A helical minibinder against a DMP19 C-terminal domain-containing protein

This site asks a binder to cover exposed hydrophobic side chains while also satisfying a cluster of amides, a lysine-rich helix and an acidic patch. The target is a DNA mimic protein DMP19 C-terminal domain-containing protein from Bacteroidota, and the binder is a 64-residue minibinder. All structures and outcomes here are computed rather than measured.

Target sequence: MINQTRISSSMKISKPIILFFILMNIFSFLNCTTKNQHKIGTYKEVKNTLKESKQPEKTPVGDIEELEGEVNNGGFNQYFFNSSGQNCFATLKLLKEKKKYKTAKLLEEAINLINPNHLSEEELIKKIRNREVEELDDDTISEKLNKLDELFYKNPDGI

Starting binder: MKRSDFKTLDEYREAALEEWARLYDKYYDLKHSGSEEDRKEGKKLHREGNKVLREAYKPSPEEE

Computed backbone of the complex, before any changes:
Amino acid sequence: MINQTRISSSMKISKPIILFFILMNIFSFLNCTTKNQHKIGTYKEVKNTLKESKQPEKTPVGDIEELEGEVNNGGFNQYFFNSSGQNCFATLKLLKEKKKYKTAKLLEEAINLINPNHLSEEELIKKIRNREVEELDDDTISEKLNKLDELFYKNPDGI
Amino acid sequence: MKRSDFKTLDEYREAALEEWARLYDKYYDLKHSGSEEDRKEGKKLHREGNKVLREAYKPSPEEE
Repeated sequence: MINQTRISSSMKISKPIILFFILMNIFSFLNCTTKNQHKIGTYKEVKNTLKESKQPEKTPVGDIEELEGEVNNGGFNQYFFNSSGQNCFATLKLLKEKKKYKTAKLLEEAINLINPNHLSEEELIKKIRNREVEELDDDTISEKLNKLDELFYKNPDGI
Repeated sequence: MKRSDFKTLDEYREAALEEWARLYDKYYDLKHSGSEEDRKEGKKLHREGNKVLREAYKPSPEEE
């Protein structure tokens, strides 16, 4: 006489638990891979902008996605350290045109922090392009920029 | 690090970029911490790396 072994209840409970652990491991793996790709992309961008000692001057172009990407990646410090900062006034204008006033205020305050001597827009853009914004190395200015980063991370205008 | 520690300007600049990347990696991990103290430390390390890069990539007579 052969009795059918009842395994269905144990297997049902085990299947949901096993799936949960598999999904957690896949999510961890994907997150780690995403971090590495983000670092590689940021490294290449920094390296490319640093290799160009003589870039042709270009008219600044407003770019909200660039602002978001740079600030979320490395804060306003990175935004002004990289060539993205050349666009800061054009992007400020674009933010106001699209009625993103809270974000515009954060960017405007950040621009004022790195421009304590009130250089003209052209002079500041040249300073940014040449990586001459030494205000980014100042601990007091950088701490104030860090506070603006925290407000920016909250995405007050949904950009 | 100093320019004089390296044979060529390119080697110096590559080392500076590697140091930047090392500090950026630490910053990236710290900025995803739940601790305000860790986020502040991370921002400091990121700033140090940026300073290293800016010094290494200042215009140089060697670039002629």

In the starting model, binder helix 1 lays L17, W20, A21, Y24 and Y28 along the target stretch from K35 to K47, and its E14, D25 and D29 pair with target lysines. Binder Y27 and K31 hydrogen-bond to the backbone of target N73. On binder helix 2, N50, L53 and Y57 cover target F81 and L50, while binder K43, R47 and R54 meet the target's acidic residues.

The first mutant is R13N/Y57M. Here the pair raises predicted binding. Binder R13 has no stable partner, and N13 only grazes target L50. Binder M57 keeps the tyrosine's contact with target L50 and also reaches target R131, although binder E14 and D25 lose their salt bridges to target K47 and K35, respectively. Flexible methionine may fit this surface better than a rigid ring, but neither substitution is tested alone. The mutant becomes the current lead.

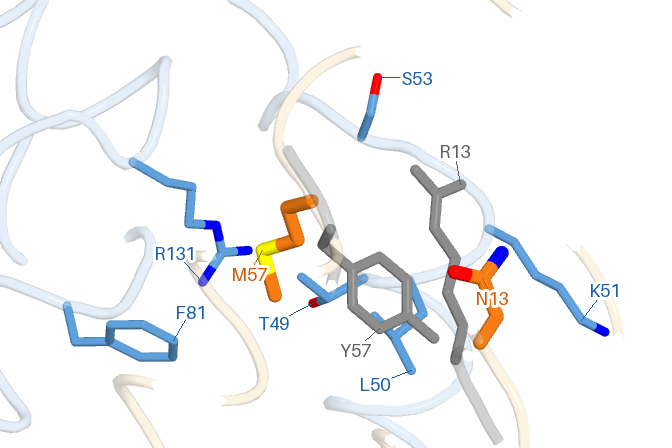
Y57M and R13N near target L50, F81 and R131, with old side chains in gray, new ones in orange and target residues in blue. Each close-up shows one of several predicted models, with close polar atoms joined by dashes; the discussion ignores those that don't recur across predictions.

In terms of predicted binding, E63D presumably makes the binder superior to the current lead. Neither acid at this loop position holds a contact with the target. Binder N13 now settles against target L50, but the contacts do not explain how E63D helps. It is carried forward.

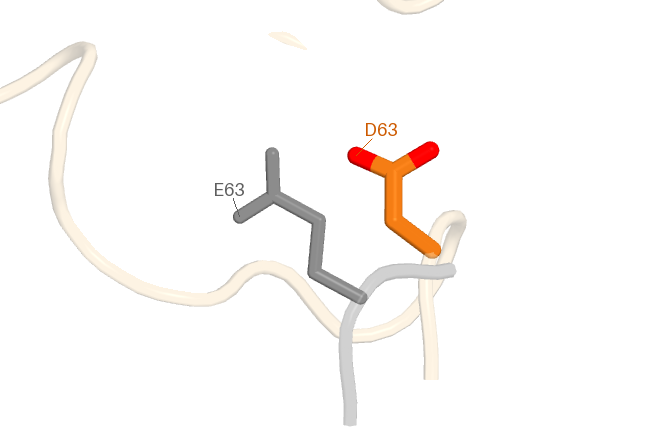
E63D, with the old binder laid onto the new pose and no target residue close enough to draw.

Modeling suggests that, upon R47N, the binder loses much of its affinity. On helix 2, R47 lies against target D137 and S142 and forms a salt bridge with target D139. With the short, neutral asparagine, no reliable binding arrangement emerges. This version of the binder may depend on the arginine's reach and charge, and the current lead stands.

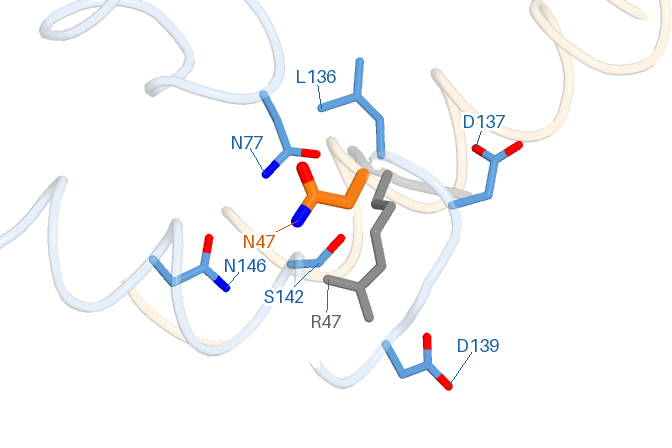
R47N beside target N77, D137, D139, S142 and N146.

Taken as a set, L17M/Y27Q/K31Y appears to strongly disfavor binding in the model. On helix 1 of the current lead, L17 nestles among target Y43, V46, K47 and L50, while binder Y27 and K31 hydrogen-bond to target N73. The mutant cannot be placed with confidence, so its contacts are unknown. It alters a hydrophobic anchor and a polar one together, and either could be responsible. It is dropped.

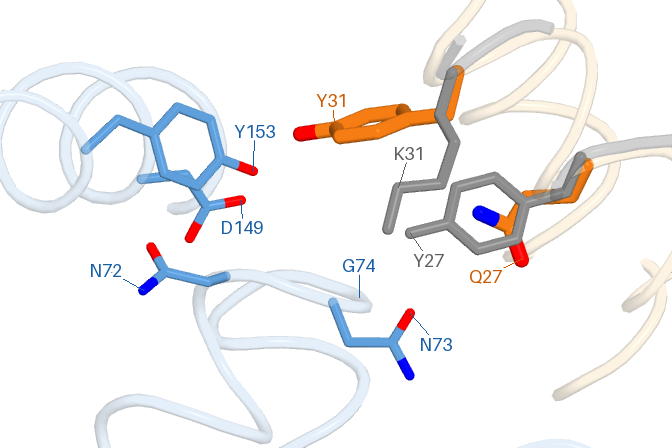
K31Y and Y27Q near target N72, N73 and G74, with the mutant laid onto the earlier pose.

Owing to N13R/R47N, the modelled complex weakens sharply. Binder R13 adds a hydrogen bond to the backbone of target L50, but binder N47 gives up the salt bridge to target D139 and only skims target N77, S142 and N146. Binder H46 and N50 also lose their packing against target Q78 and F81. The gain on helix 1 seems unable to offset a looser helix 2, and the mutant is set aside.

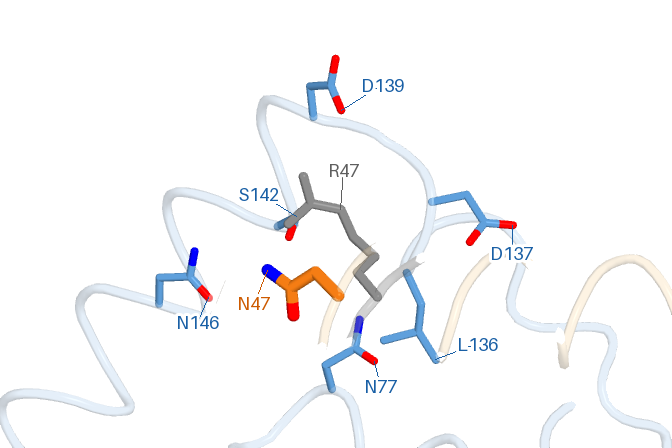
R47N with target N77, D139, S142 and N146.

If the binder takes on N13R/N50L, its engagement with the target is expected to be enhanced. Binder R13 again bonds to the backbone of target L50. At binder position 50, the asparagine touches only target F81, whereas leucine spans target N77, Q78 and F81, plausibly offering the aromatic ring a better nonpolar partner. Nearby, binder H46 gains hydrogen bonds to target Q78 and the G74 backbone. The credit cannot be divided, and both substitutions enter the current lead.

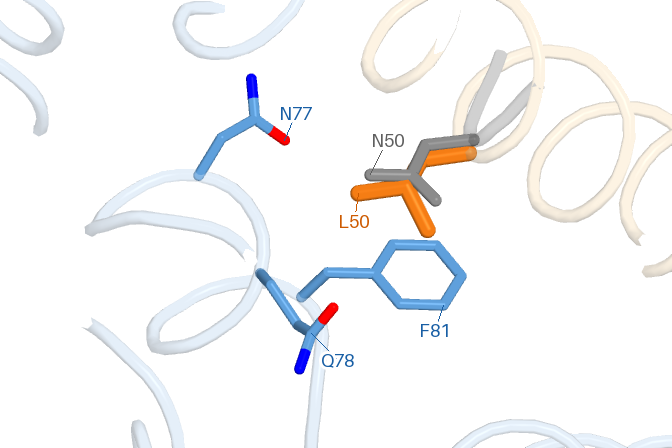
N50L against target N77, Q78 and F81.

Here E18Q/V52I lowers predicted binding. Neither binder position, 18 on helix 1 or 52 on helix 2, has a lasting target contact before or after, and binder Y24 even gains a hydrogen bond to target H38. The contacts leave the decline unexplained, and the pair is not kept.

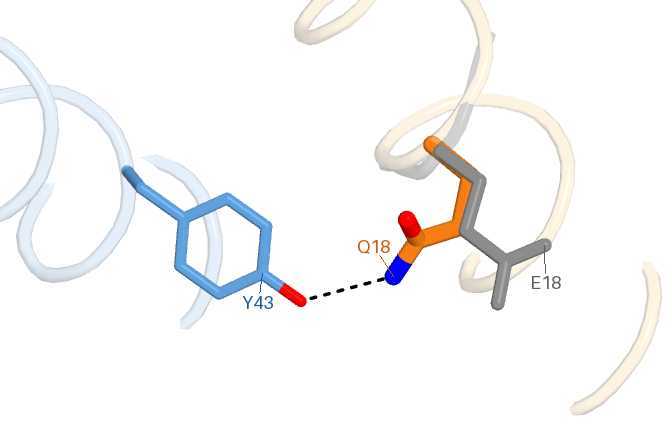
E18Q near target Y43.

For binding the target, D25S/M57R is predicted to make the binder far inferior to the current lead. Binder D25 pairs with target K35 and K39, and binder M57 rests on target L50, F81 and R131. The mutant has no dependable pose. Serine removes the charge that complements the lysines, and arginine brings a positive charge close to target R131, so both are plausible causes. Neither is retained.

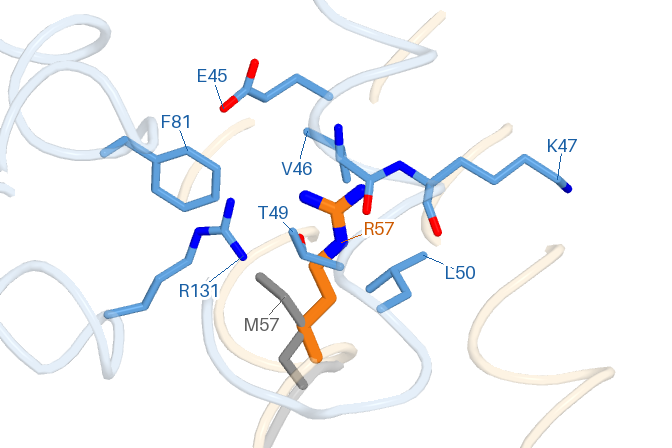
M57R near target L50, F81 and R131, with the mutant laid onto the earlier pose.

Modeling suggests that, upon D10E/K31R/R47N, the binder gains affinity. On helix 1, the longer E10 reaches target L50 and K51, where D10 has no stable contact, and binder R31 preserves the lysine's hydrogen bonds to the backbone of target N72 and N73. Binder N47 loses the salt bridge to target D139 but now sits against target N77 and hydrogen-bonds to target S142 and N146. Binder R13 also gains a hydrogen bond to target S53, and binder E14 meets target L50.

Since R47N fares badly in earlier mutants, its value seems to depend on its surroundings. The accompanying substitutions, or the leucine now at binder position 50, may help seat the short amide within bonding distance. All three substitutions are carried forward.

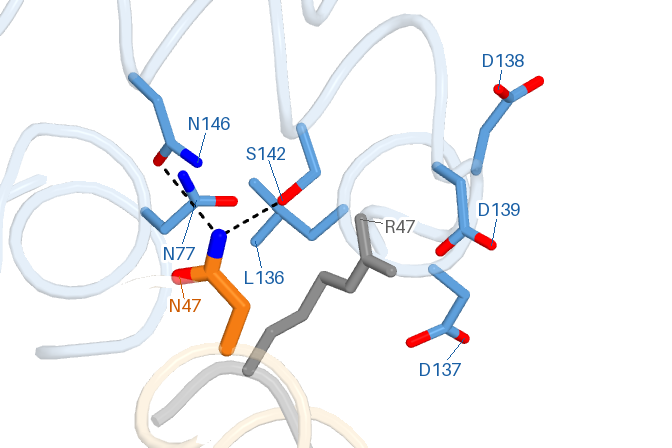
R47N among target N77, D139, S142 and N146.

Taken on its own, L17F appears to strongly disfavor predicted binding. The phenylalanine keeps the leucine's contacts with target Y43, V46 and K47 and adds target L50. However, binder R13 and E14 lose their hold on that same target leucine, including the backbone hydrogen bond. The larger ring may win its contact by displacing its neighbors, and L17 stays.

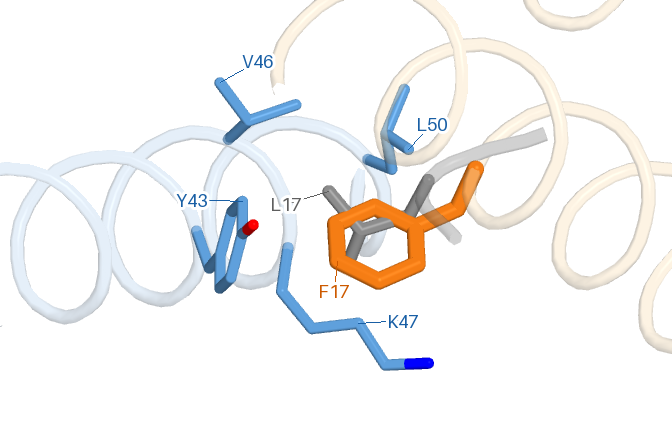
L17F among target Y43, V46, K47 and L50.

Owing to L17F/Y28E, the computed complex weakens. Binder F17 again reaches target L50, while binder E14 loses that contact and binder R13 loses its bond to target S53. Further along helix 1, E28 touches target K39 in place of the tyrosine's packing on target K35 and H38. The decline is milder than with L17F alone, perhaps because an acid suits the nearby lysines, but the mutant is not adopted.

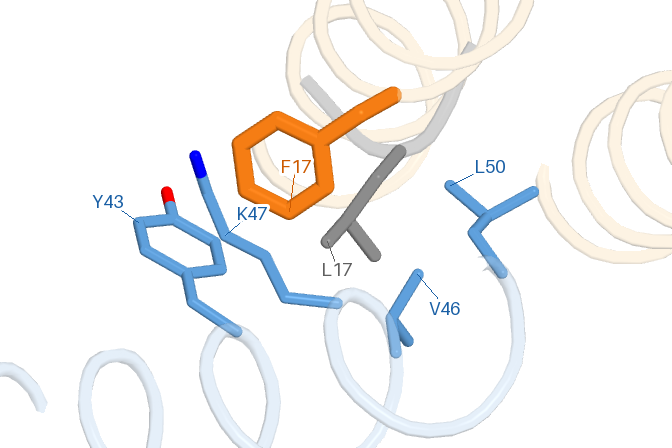
L17F in the double mutant, with target Y43, V46, K47 and L50.

If the binder takes on R54T, its engagement is expected to be severely impaired. On helix 2, R54 lies along target F81 and E134, hydrogen-bonds to the backbone of target R131 and forms a salt bridge with target D137. The mutant yields no trustworthy placement. Threonine presumably lacks both the length and the charge to do these jobs, so R54 remains.

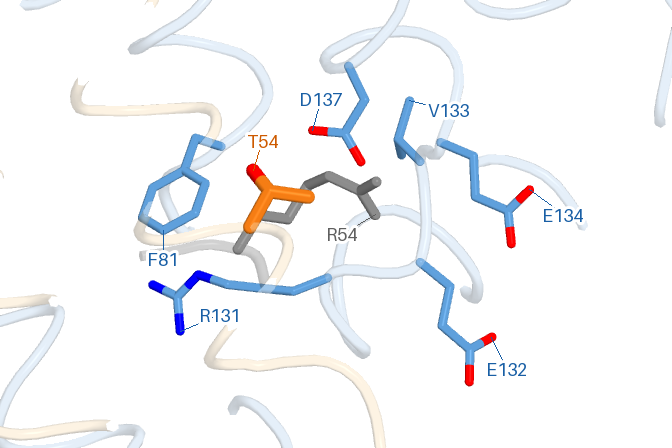
R54T near target F81, R131, E134 and D137.

Here L17Y/N47R/M57L greatly lowers predicted binding. Binder Y17 hydrogen-bonds to the backbone of target Y43 and reaches target L50, but binder R13 and E14 let go of that leucine, as they do with L17F. Binder R47 recovers the salt bridge to target D139 at the expense of the asparagine's hydrogen bonds. Binder L57 touches target L50 and R131 but lacks the methionine's contacts with target V46, T49 and S53. The ring at position 17 is a likely contributor, though it is not isolated here. The current lead is unchanged.

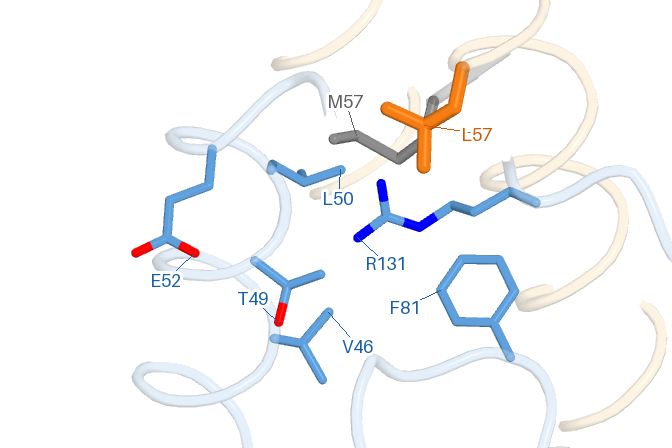
M57L beside target V46, T49, L50 and R131.

In terms of modelled binding, W20F/M57E presumably leaves the binder far inferior to the current lead. Binder W20 spreads across target K39, T42 and Y43, whereas F20 merely brushes target L30 in a shifted pose. Binder E57 forms a salt bridge with target R131 but loses the methionine's other contacts, and the bridge from binder E14 to target K47 disappears. A new charge pair seems a poor trade for broad packing, and the mutant is dropped.

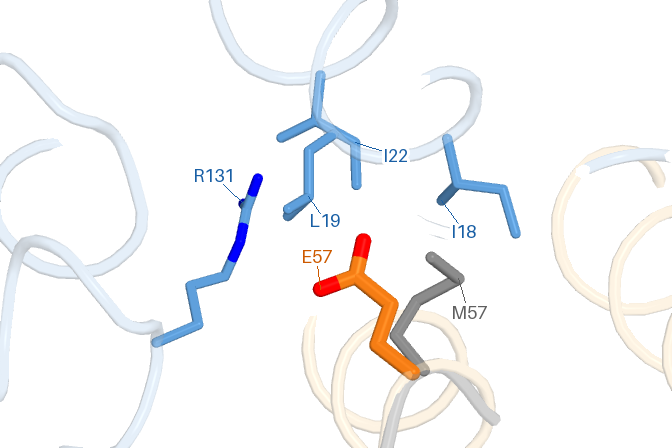
M57E with target I18, L19, I22 and R131, the old binder laid onto the new pose.

Modeling suggests that, upon R13K/Y24I, the binder suffers a large loss of affinity. Binder K13 retains the hydrogen bond to the backbone of target L50, but loses the arginine's packing there and its bond to target S53. Binder Y24 leans on target H38 and K39, while I24 finds no lasting partner. Lysine has fewer hydrogen-bond donors than arginine and isoleucine less reach than tyrosine, so both may contribute. Neither is kept.

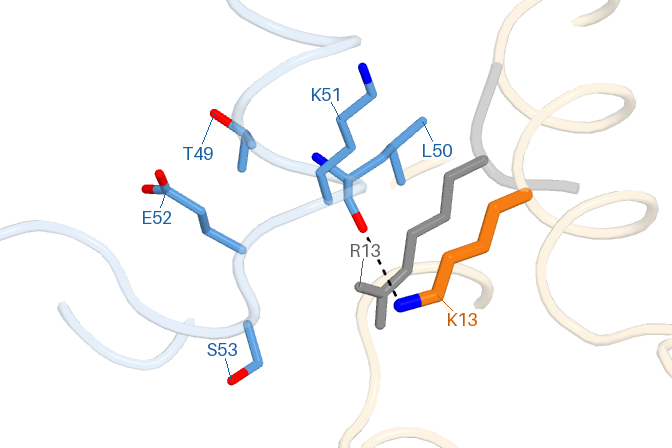
R13K beside target L50, K51 and S53.

On its own, L53Y appears to heavily disfavor binding in the model. On helix 2, L53 fits against target V46 and F81, and the tyrosine mutant has no credible bound pose. That hydrophobic space is probably too tight for a long ring with a polar tip. The leucine stays.

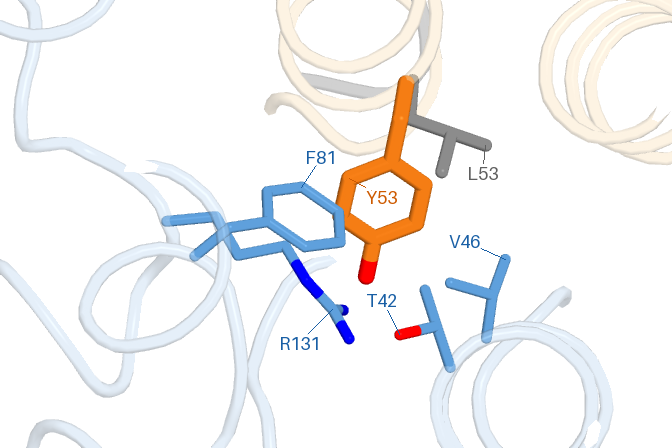
L53Y near target T42, V46 and F81, with the mutant laid onto the earlier pose.

Owing to R13A/K44M, the predicted complex weakens greatly. Binder A13 still touches target L50 but cannot make the arginine's hydrogen bonds to that residue's backbone or to target S53. Binder E14 and H46 also lose packing on target L50 and Q78, respectively. Position 44, on binder helix 2, has no stable target contact in either form, which points toward R13A without proving it. The mutant is set aside.

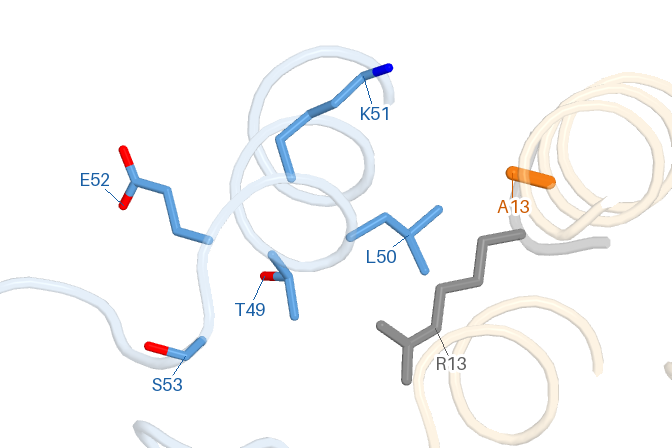
R13A beside target L50, K51 and S53.

If the binder takes on L17H, its engagement is predicted to be badly impaired. Binder L17 fills the space by target Y43, V46 and K47, and the histidine mutant cannot be positioned reliably. A rigid, polar ring probably matches neither the shape nor the nonpolar character of this patch. The substitution is rejected.

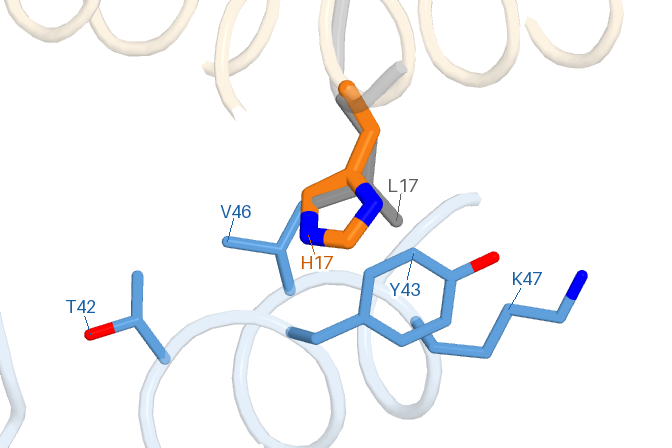
L17H near target Y43, V46 and K47, with the mutant laid onto the earlier pose.

The best design overall is the lead established by D10E/K31R/R47N, and it is predicted to bind far better than the starting binder. In full it carries D10E/K31R/R47N/N50L/Y57M/E63D, with position 13 returned to its original arginine.

Final binder: MKRSDFKTLEEYREAALEEWARLYDKYYDLRHSGSEEDRKEGKKLHNEGLKVLREAMKPSPEDE

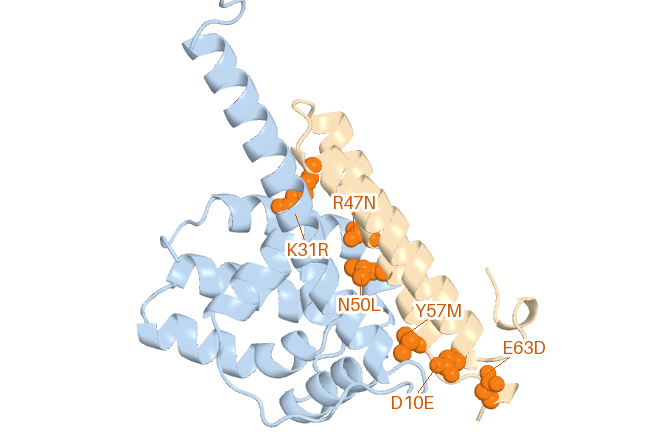
The whole final complex, with the target in pale blue, the binder in pale orange and side chains that differ from the start as orange spheres.

On binder helix 1, the predictions favor leucine at 17 against target Y43, V46 and K47, and large aromatics at 20 and 24 along target H38 to Y43. They favor arginine at 13 once it can hydrogen-bond to target L50 and S53. The preferred model also has binder E10 reaching that target loop, binder acids at 14, 25 and 29 facing target lysines, and donors at binder 27 and 31 for the target backbone around N73. Apart from L17, these preferences rest on combined substitutions or on contacts alone.

On binder helix 2, the predictions favor leucines at 50 and 53 around target F81, a flexible methionine at 57, and arginine at 54 to link target F81, R131 and D137. Binder K43 and K51 complement target D149 and D139, and binder H46 bonds to target Q78. Asparagine at binder 47 is favored only in the setting where it hydrogen-bonds to target S142 and N146; in the earlier settings, designs with arginine fare better.

The predictions argue against rings at binder 17 or 53, a short neutral side chain at 54 and, less certainly, a charge at 57. They also favor judging a substitution by the whole interface, since a side chain can gain a contact while costing its neighbors theirs.